A tryptophan, flanked by aliphatic and charged side chains, marks the binding site on this target, a TetR family transcriptional regulator C-terminal domain-containing protein from Alphaproteobacteria.

Target sequence: MLHAESSATTPIEAENGRQRLLRYWQAWLDPDAGETAGRGWAEDCLAVKLSAEVADLSEAMRMVLSDGIERVLHRITTLIVEARDDGSLPPGPEPEALAQVLYQMWLGAALLAKLTRSHMPMQRAMVATKQLLACPADPTLQTKGTA

Starting 74-residue minibinder: MDESIDEFEEEVSEIMSSKDPEFARIASTLVDSMSSLRRARARDEDDDIFDFLDDQYYAIYRLLRVLPRLYRRR

In silico complex, binder last:
Amino acid sequence: MLHAESSATTPIEAENGRQRLLRYWQAWLDPDAGETAGRGWAEDCLAVKLSAEVADLSEAMRMVLSDGIERVLHRITTLIVEARDDGSLPPGPEPEALAQVLYQMWLGAALLAKLTRSHMPMQRAMVATKQLLACPADPTLQTKGTA
Amino acid sequence: MDESIDEFEEEVSEIMSSKDPEFARIASTLVDSMSSLRRARARDEDDDIFDFLDDQYYAIYRLLRVLPRLYRRR
Repeated sequence: MLHAESSATTPIEAENGRQRLLRYWQAWLDPDAGETAGRGWAEDCLAVKLSAEVADLSEAMRMVLSDGIERVLHRITTLIVEARDDGSLPPGPEPEALAQVLYQMWLGAALLAKLTRSHMPMQRAMVATKQLLACPADPTLQTKGTA
Repeated sequence: MDESIDEFEEEVSEIMSSKDPEFARIASTLVDSMSSLRRARARDEDDDIFDFLDDQYYAIYRLLRVLPRLYRRR
């Protein structure tokens, strides 16, 4: 009977949590990630395209968009937790708050990329994302719920 | 693409061809977004992002169900 310690028992082909999380934003950045030439996921993001128009037109549609955003934030939050649990991210700010800050930054980056016809805002968002995911300190974001 | 909206084809096509520019634009945006998401989901290379794509697909689907009601009541 073979011993697991004498050889690799499992290849490391499975991505760790950090890699999975970054691939999400890589899909925003990469124009080919959505199979639509010259249009990355940011171009197809409903929040970028519709929030301002829809929010004032229909409460029902606003709630659908809001619910969709909450589902995405929950998935990002879960991925951050999983990445911390598997050791690929260090401890850091509350996952829900970090997820929201990252998402907000990418919405802004996508808007600016569209307006300037440049990938630069999203490239800068990716650099900042990697820094924020590794950084232990942004403590000011977690306690704003009491205004 | 129009093929990506076949379950809403009649209702959405009416709105897309309407003289109401705001509704026509919203309908067109949803159709374009649905088409792009269907193409992205057809890729077999990336299981990790299917959940995010499914969330957007579901949101678009719900918006396409709501939009005709608003159009008729406008």

All structures here are modelled, so every effect on binding is a prediction rather than a measurement. Each mutant carries swaps in the parent, the best binder so far. Binder positions 22 to 43 lie on helix 2, and 48 to 70 on helix 3.

## Mutant 1

Q: Binder Arg25 pairs with target Glu53, Arg43 touches target Ala33 and Glu35, Leu53 meets target Trp41, and Tyr58 has no steady partner. What follows from p.Arg25Lys, p.Arg43Asn, p.Leu53Pro and p.Tyr58Trp?

A: Predicted binding is greatly reduced. Lys25 keeps the salt bridge, but Asn43 loses a hydrogen bond and Pro53 leaves the tryptophan. Proline may also distort helix 3.

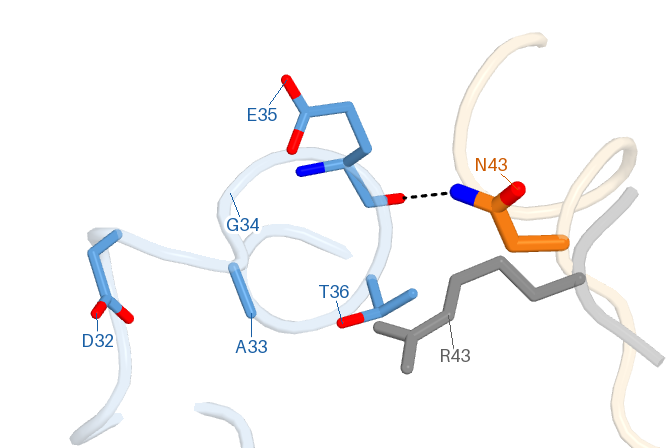
The p.Arg43Asn swap near target Ala33 and Glu35, with the old side chain gray, the new orange and the target blue. Throughout, dashed lines are the polar contacts of just the one model drawn; the discussion ignores those that don't recur across predictions.

## Mutant 2

Q: Binder Phe23 rests on target Leu57, and binder Arg39 grazes target Glu35. What do p.Phe23Leu and p.Arg39Glu do?

A: Predicted binding is essentially unchanged. The smaller Leu23 only brushes its partner and Glu39 has none, suggesting that both positions are peripheral.

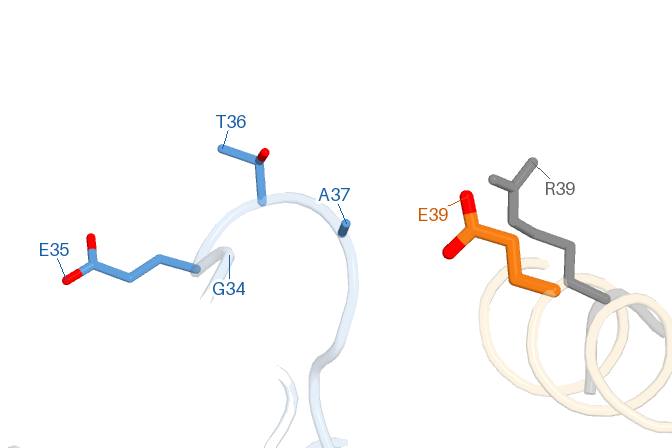
The p.Arg39Glu swap near target Glu35.

## Mutant 3

Q: Does p.Arg25Met, which removes the charge facing target Glu53, matter?

A: The modelled interface holds level. Methionine lies against the glutamate, so this salt bridge seems dispensable.

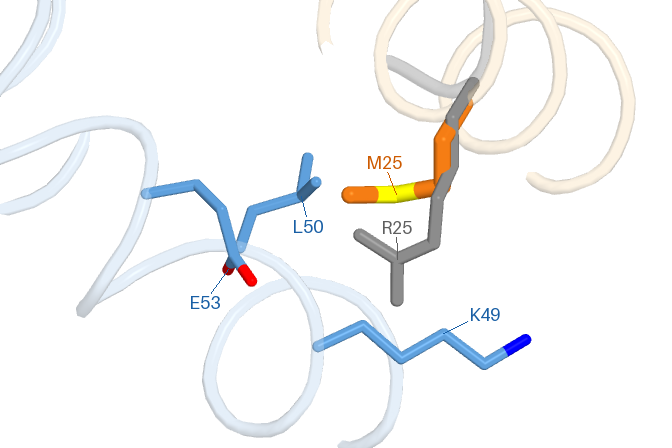
The p.Arg25Met swap beside target Glu53.

## Mutant 4

Q: Binder Ser36 hydrogen-bonds to target Asp44, and Asp51 pairs with target Arg75. How do p.Ser36Arg and p.Asp51Gly fare alongside p.Phe23Leu and p.Tyr58Glu?

A: The prediction is roughly a tie. Arg36 pairs with target Glu43 and Asp44 but approaches the target's positive Arg39 and Lys49. Gly51 trades its salt bridge for a backbone hydrogen bond. Gains and losses may cancel.

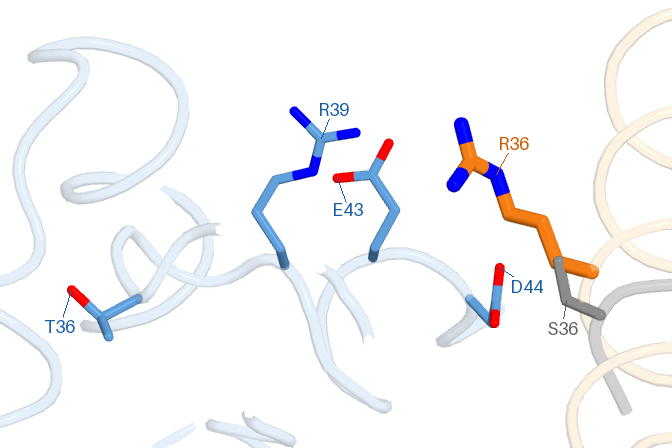
The p.Ser36Arg swap among target Arg39, Glu43 and Asp44.

## Mutant 5

Q: Binder Glu22 skims target Glu53 and Leu57, while Ala40 hardly reaches target Glu35. What about p.Glu22Arg with p.Ala40His?

A: This mutant comes out ahead in the prediction and becomes the parent. Arg22 settles on target Leu57, while His40 meets target Trp41 and hydrogen-bonds to target Asp44. Filling space beside the tryptophan may help, as may removing an acid from acidic surroundings.

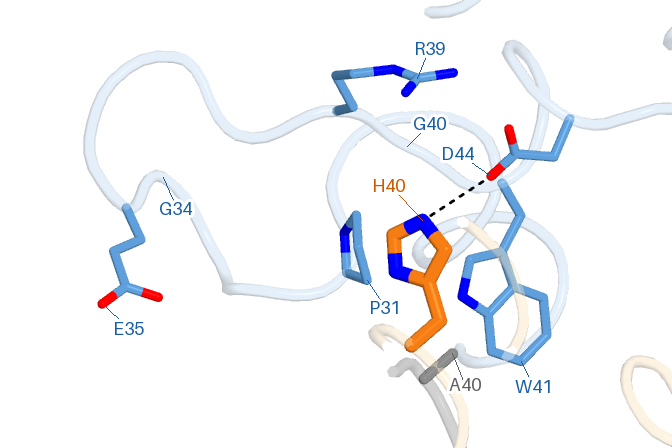
The p.Ala40His swap beside target Trp41 and Asp44.

## Mutant 6

Q: Binder Gln56 hydrogen-bonds to the target backbone at Asp44 and Leu46. Ile26 touches target Glu53, Ile49 target Arg23, Tyr24 and Trp41, and Leu70 target Ser58 and Met61. What comes of p.Ile26Trp, p.Ile49Val, p.Gln56Tyr and p.Leu70Tyr?

A: The modelled interface deteriorates sharply. Tyr56 gives up the backbone bonds for one to target Tyr103, and Val49 loses target Trp41. The new aromatics all find extra partners, but their bulk may disturb the fit.

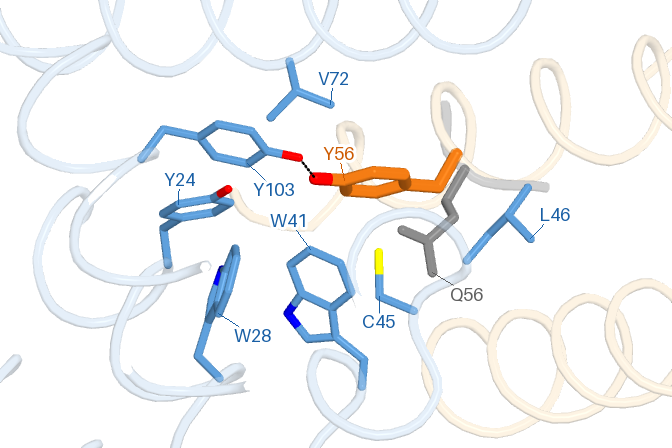
The p.Gln56Tyr swap among target Trp41, Cys45, Val72 and Tyr103.

## Mutant 7

Q: Binder His40 contacts target Trp41 and Asp44. What does p.His40Arg change?

A: Predicted binding stays about the same. Arginine keeps both partners, now forming a salt bridge with the aspartate, and bonds to nearby target backbone. The cost of ordering its flexible chain may offset those additions.

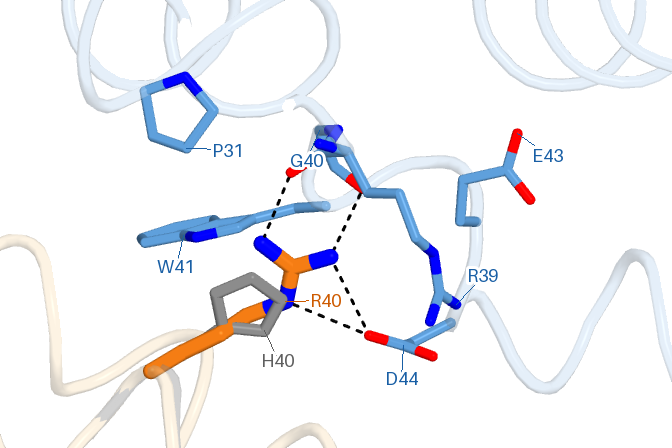
The p.His40Arg swap near target Gly40, Trp41 and Asp44.

## Mutant 8

Q: What happens when p.Gln56Val alone replaces the glutamine bonded to the target backbone?

A: The mutant falls behind in the prediction. Valine still touches target Leu46, but its side chain cannot hydrogen-bond, which probably explains the loss.

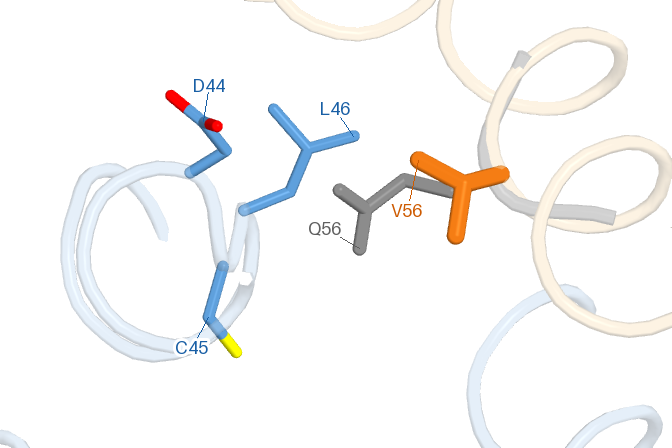
The p.Gln56Val swap beside target Asp44 and Leu46.

## Mutant 9

Q: Binder Ile26, Arg43, Asp51 and Leu53 contact target Glu53, Asp32, Arg75 and Trp41, respectively. How do p.Ile26Leu, p.Arg43Phe, p.Asp51Glu and p.Leu53Ile fare?

A: Predicted binding is reduced. Leu26 shifts to target Leu50 and Met61, and Glu51 keeps its salt bridge, but Phe43 and Ile53 lose their partners. Binder Ile49 also leaves the tryptophan, so poorer coverage of that ring may contribute.

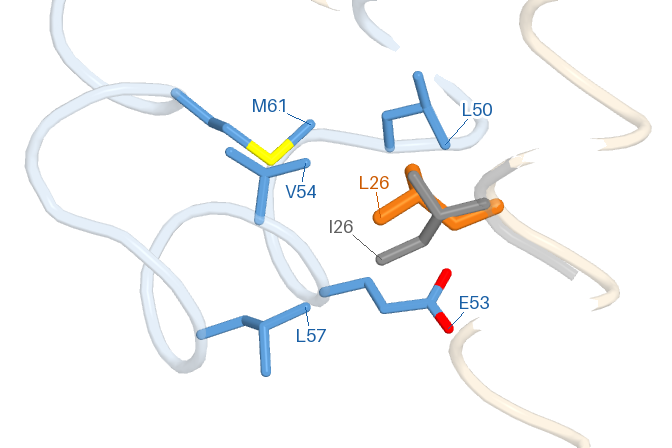
The p.Ile26Leu swap near target Leu50, Glu53 and Met61.

## Mutant 10

Q: What does p.Gln56Tyr do by itself at the position bonded to the target backbone?

A: The modelled interface deteriorates. Tyrosine lies against target Glu43 and Leu46 without those hydrogen bonds. As with valine, packing seems a poor substitute for the amide.

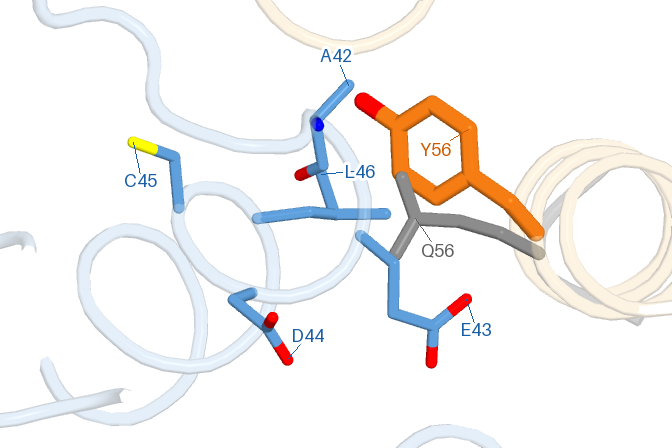
The p.Gln56Tyr swap beside target Glu43 and Leu46.

## Mutant 11

Q: Binder Ser33 hydrogen-bonds to target Lys49, and Leu37 grazes target Asp44. What if p.Ser33Arg and p.Leu37Ile join p.Ile26Arg and p.Leu53Ile?

A: This mutant comes out far behind in the prediction. It cannot be placed reliably on the target, so its contacts are unknown. A bulky positive charge beside the lysine is one possible cause.

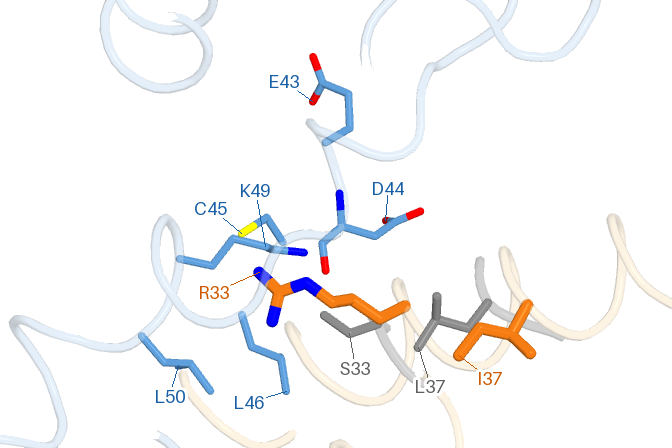
The p.Ser33Arg and p.Leu37Ile swaps, overlaid on the parent's pose, near target Asp44 and Lys49.

## Mutant 12

Q: Binder Leu63 touches target Met61 and Val64, Ala59 skims target Leu46 and Val64, Ile49 meets target Arg23, Tyr24 and Trp41, and Tyr58 is unengaged. What follows from p.Ile49Leu, p.Tyr58Arg, p.Ala59Thr and p.Leu63Phe?

A: Predicted binding is improved, and all four swaps carry forward. Phe63 spreads across target Leu46, Leu50, Met61, Val64 and Leu65, while Thr59 meets target Leu46 and hydrogen-bonds to target Arg71. Leu49 stays on the tryptophan. Fuller hydrophobic packing and the new bond plausibly outweigh repulsion between binder Arg58 and target Arg71, though no swap is tested alone.

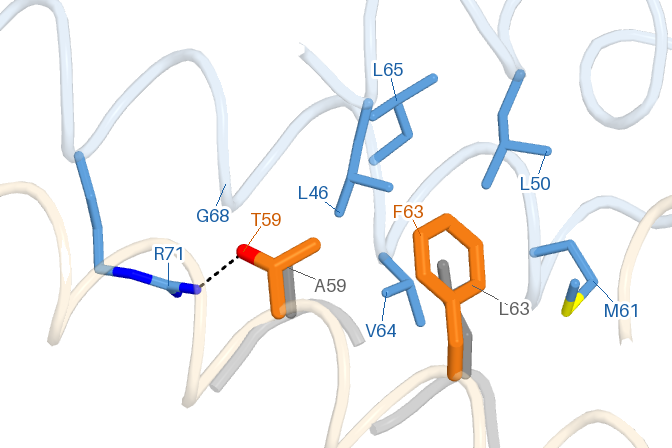
The p.Leu63Phe and p.Ala59Thr swaps among target Leu46, Leu50, Met61 and Arg71.

## Mutant 13

Q: Binder Arg41 makes no lasting contact with the target. Does p.Arg41Tyr matter?

A: The modelled interface improves, making this the parent. Tyr41 has no steady partner either, so the contacts do not explain the gain.

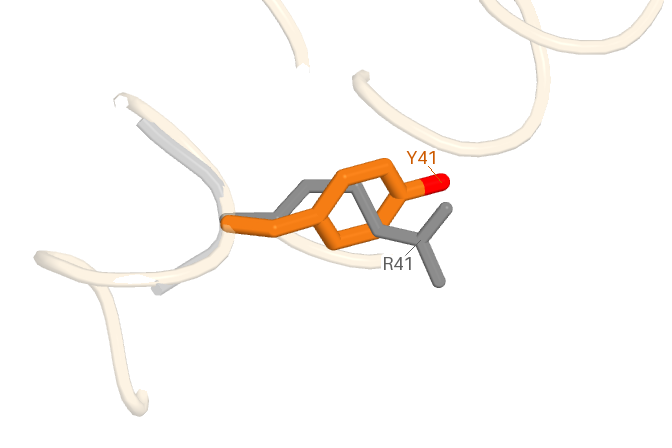
The p.Arg41Tyr swap, with no target residue close enough to draw.

## Mutant 14

Q: Binder Phe52 nestles among target Tyr24, Trp41, Val72, Arg75, Ile76 and Leu79. Asp55 pairs with target Arg75, Gln56 bonds to the backbone of target Asp44, and Arg43 is now free. What about p.Arg43Tyr, p.Phe52Leu, p.Asp55Asn and p.Gln56Glu?

A: The combination comes out behind in the prediction. Although Tyr43 reaches the tryptophan, Leu52 retains only target Tyr24, Val72 and Arg75. Asn55 loses the salt bridge, and Glu56 bonds to the backbone of target Leu46 instead. An underfilled pocket and weaker charge pairing are plausible causes.

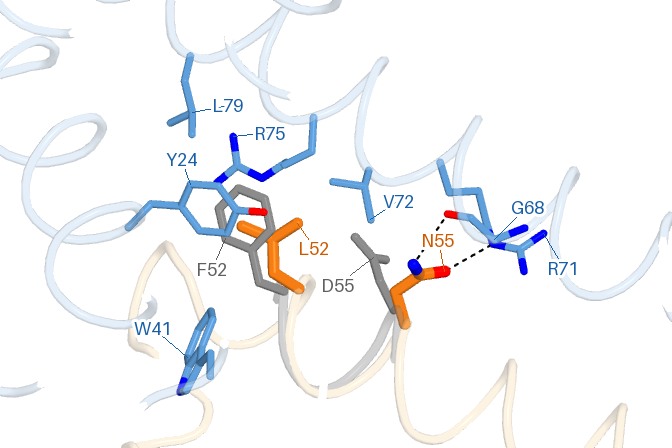
The p.Phe52Leu and p.Asp55Asn swaps near target Tyr24, Arg71, Val72 and Arg75.

## Mutant 15

Q: Binder Asp48 pairs with target Arg20, Phe52 fills its pocket, Leu53 touches target Trp41, and Arg58 lies near target Arg71. How do p.Asp48Glu, p.Phe52His, p.Leu53Met and p.Arg58Gly fare?

A: Predicted binding drops steeply. Glu48 and Met53 keep their partners, but His52 holds only target Tyr24 and Trp41. A polar ring probably suits this greasy pocket poorly, and glycine may loosen the helix.

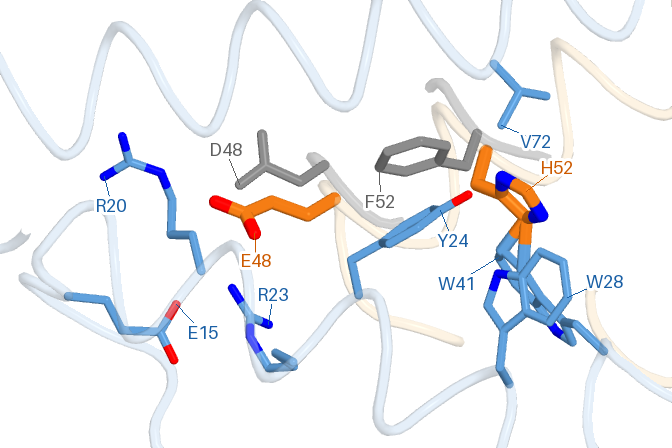
The p.Phe52His and p.Asp48Glu swaps near target Arg20, Arg23, Tyr24 and Trp41.

## Mutant 16

Q: Binder Val66 rests on target Met61. What happens when p.Val66Phe accompanies p.Phe52Val, p.Asp55Tyr and p.Arg58Trp, at the pocket and its positive rim?

A: The modelled interface deteriorates badly. Phe66 adds target Val64, but Val52 loses target Val72, Ile76 and Leu79, and Tyr55 replaces a salt bridge with packing. Added bulk elsewhere apparently cannot make up for these losses.

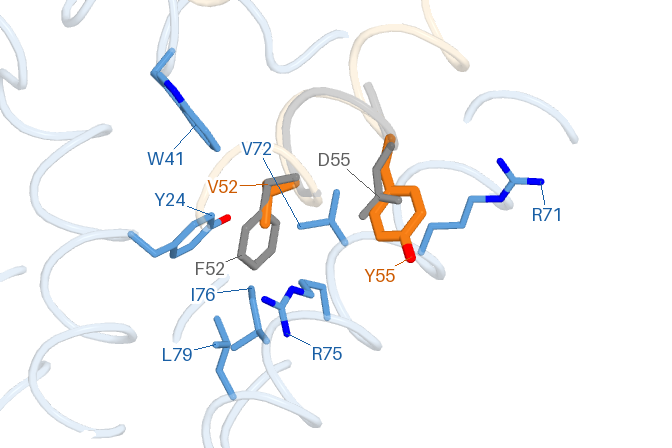
The p.Phe52Val and p.Asp55Tyr swaps among target Tyr24, Trp41, Arg71 and Arg75.

## Mutant 17

Q: Binder Ser35 has no steady partner, while His40 meets target Trp41 and Asp44. What do p.Ser35Ala and p.His40Arg do?

A: They leave predicted binding about where it was. Ala35 stays unengaged, and Arg40 keeps both partners while adding target Asp32. Again, either residue seems adequate at position 40.

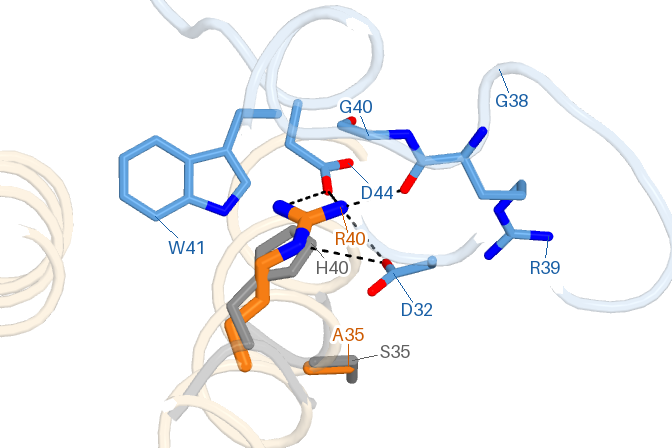
The p.His40Arg and p.Ser35Ala swaps, with target Asp32, Trp41 and Asp44.

## Mutant 18

Q: Binder Arg62 touches target Val64 and pairs with target Asp67, close to target Arg71. What comes of p.Arg62Asn?

A: Neither design clearly leads in the prediction. Asparagine keeps only the valine contact, perhaps shedding attraction and repulsion in similar measure.

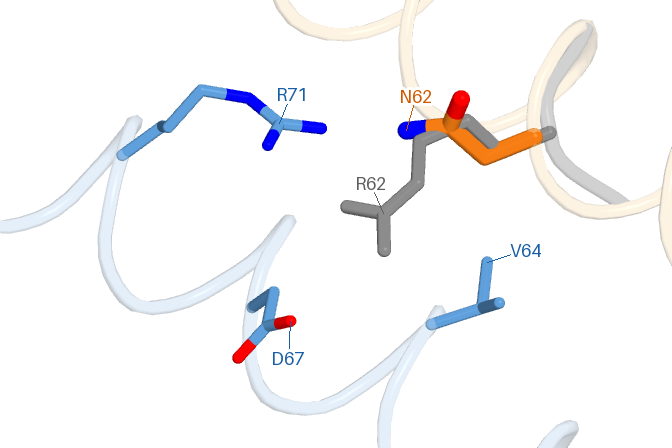
The p.Arg62Asn swap near target Val64, Asp67 and Arg71.

## Mutant 19

Q: Binder Arg22 now pairs with target Glu53 and Asp56 while resting on target Leu57. Does p.Arg22Gln matter?

A: Predicted binding is effectively unchanged. Glutamine keeps the leucine contact and bonds to the backbone of target Glu53, so positive charge appears optional here.

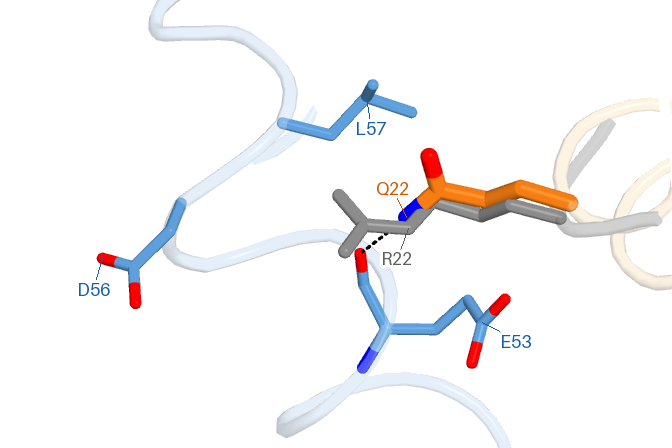
The p.Arg22Gln swap beside target Glu53, Asp56 and Leu57.

## What the predictions favor

The best design is mutant 13, far ahead of the start in the prediction. It carries p.Glu22Arg, p.Ala40His, p.Arg41Tyr, p.Ile49Leu, p.Tyr58Arg, p.Ala59Thr and p.Leu63Phe.

Its sequence: MDESIDEFEEEVSEIMSSKDPRFARIASTLVDSMSSLRRHYARDEDDDLFDFLDDQYRTIYRFLRVLPRLYRRR

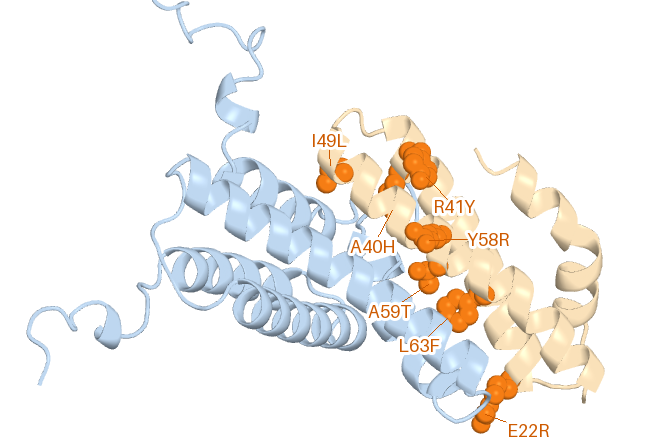
The whole final complex, with the target pale blue, the binder pale orange and side chains that differ from the start as orange spheres.

The predictions favor a hydrophobic face on binder helix 3: Phe52 in the pocket beside target Tyr24, Phe63 on the patch around target Met61, and leucines at 49 and 53 against target Trp41. The evidence for these comes from combined swaps. Single swaps support Gln56, whose amide reaches the target backbone, and Tyr41, whose benefit is unexplained.

Around this core, the favored binder has histidine or arginine at 40, arginine or glutamine at 22, threonine at 59, and an acid at 55 facing target Arg75. The salt bridges from binder positions 22, 25 and 62 each appear expendable. The predictions argue against a smaller or polar residue at 52, valine or tyrosine at 56 and, less certainly, proline or isoleucine at 53 and arginines at 26 and 33.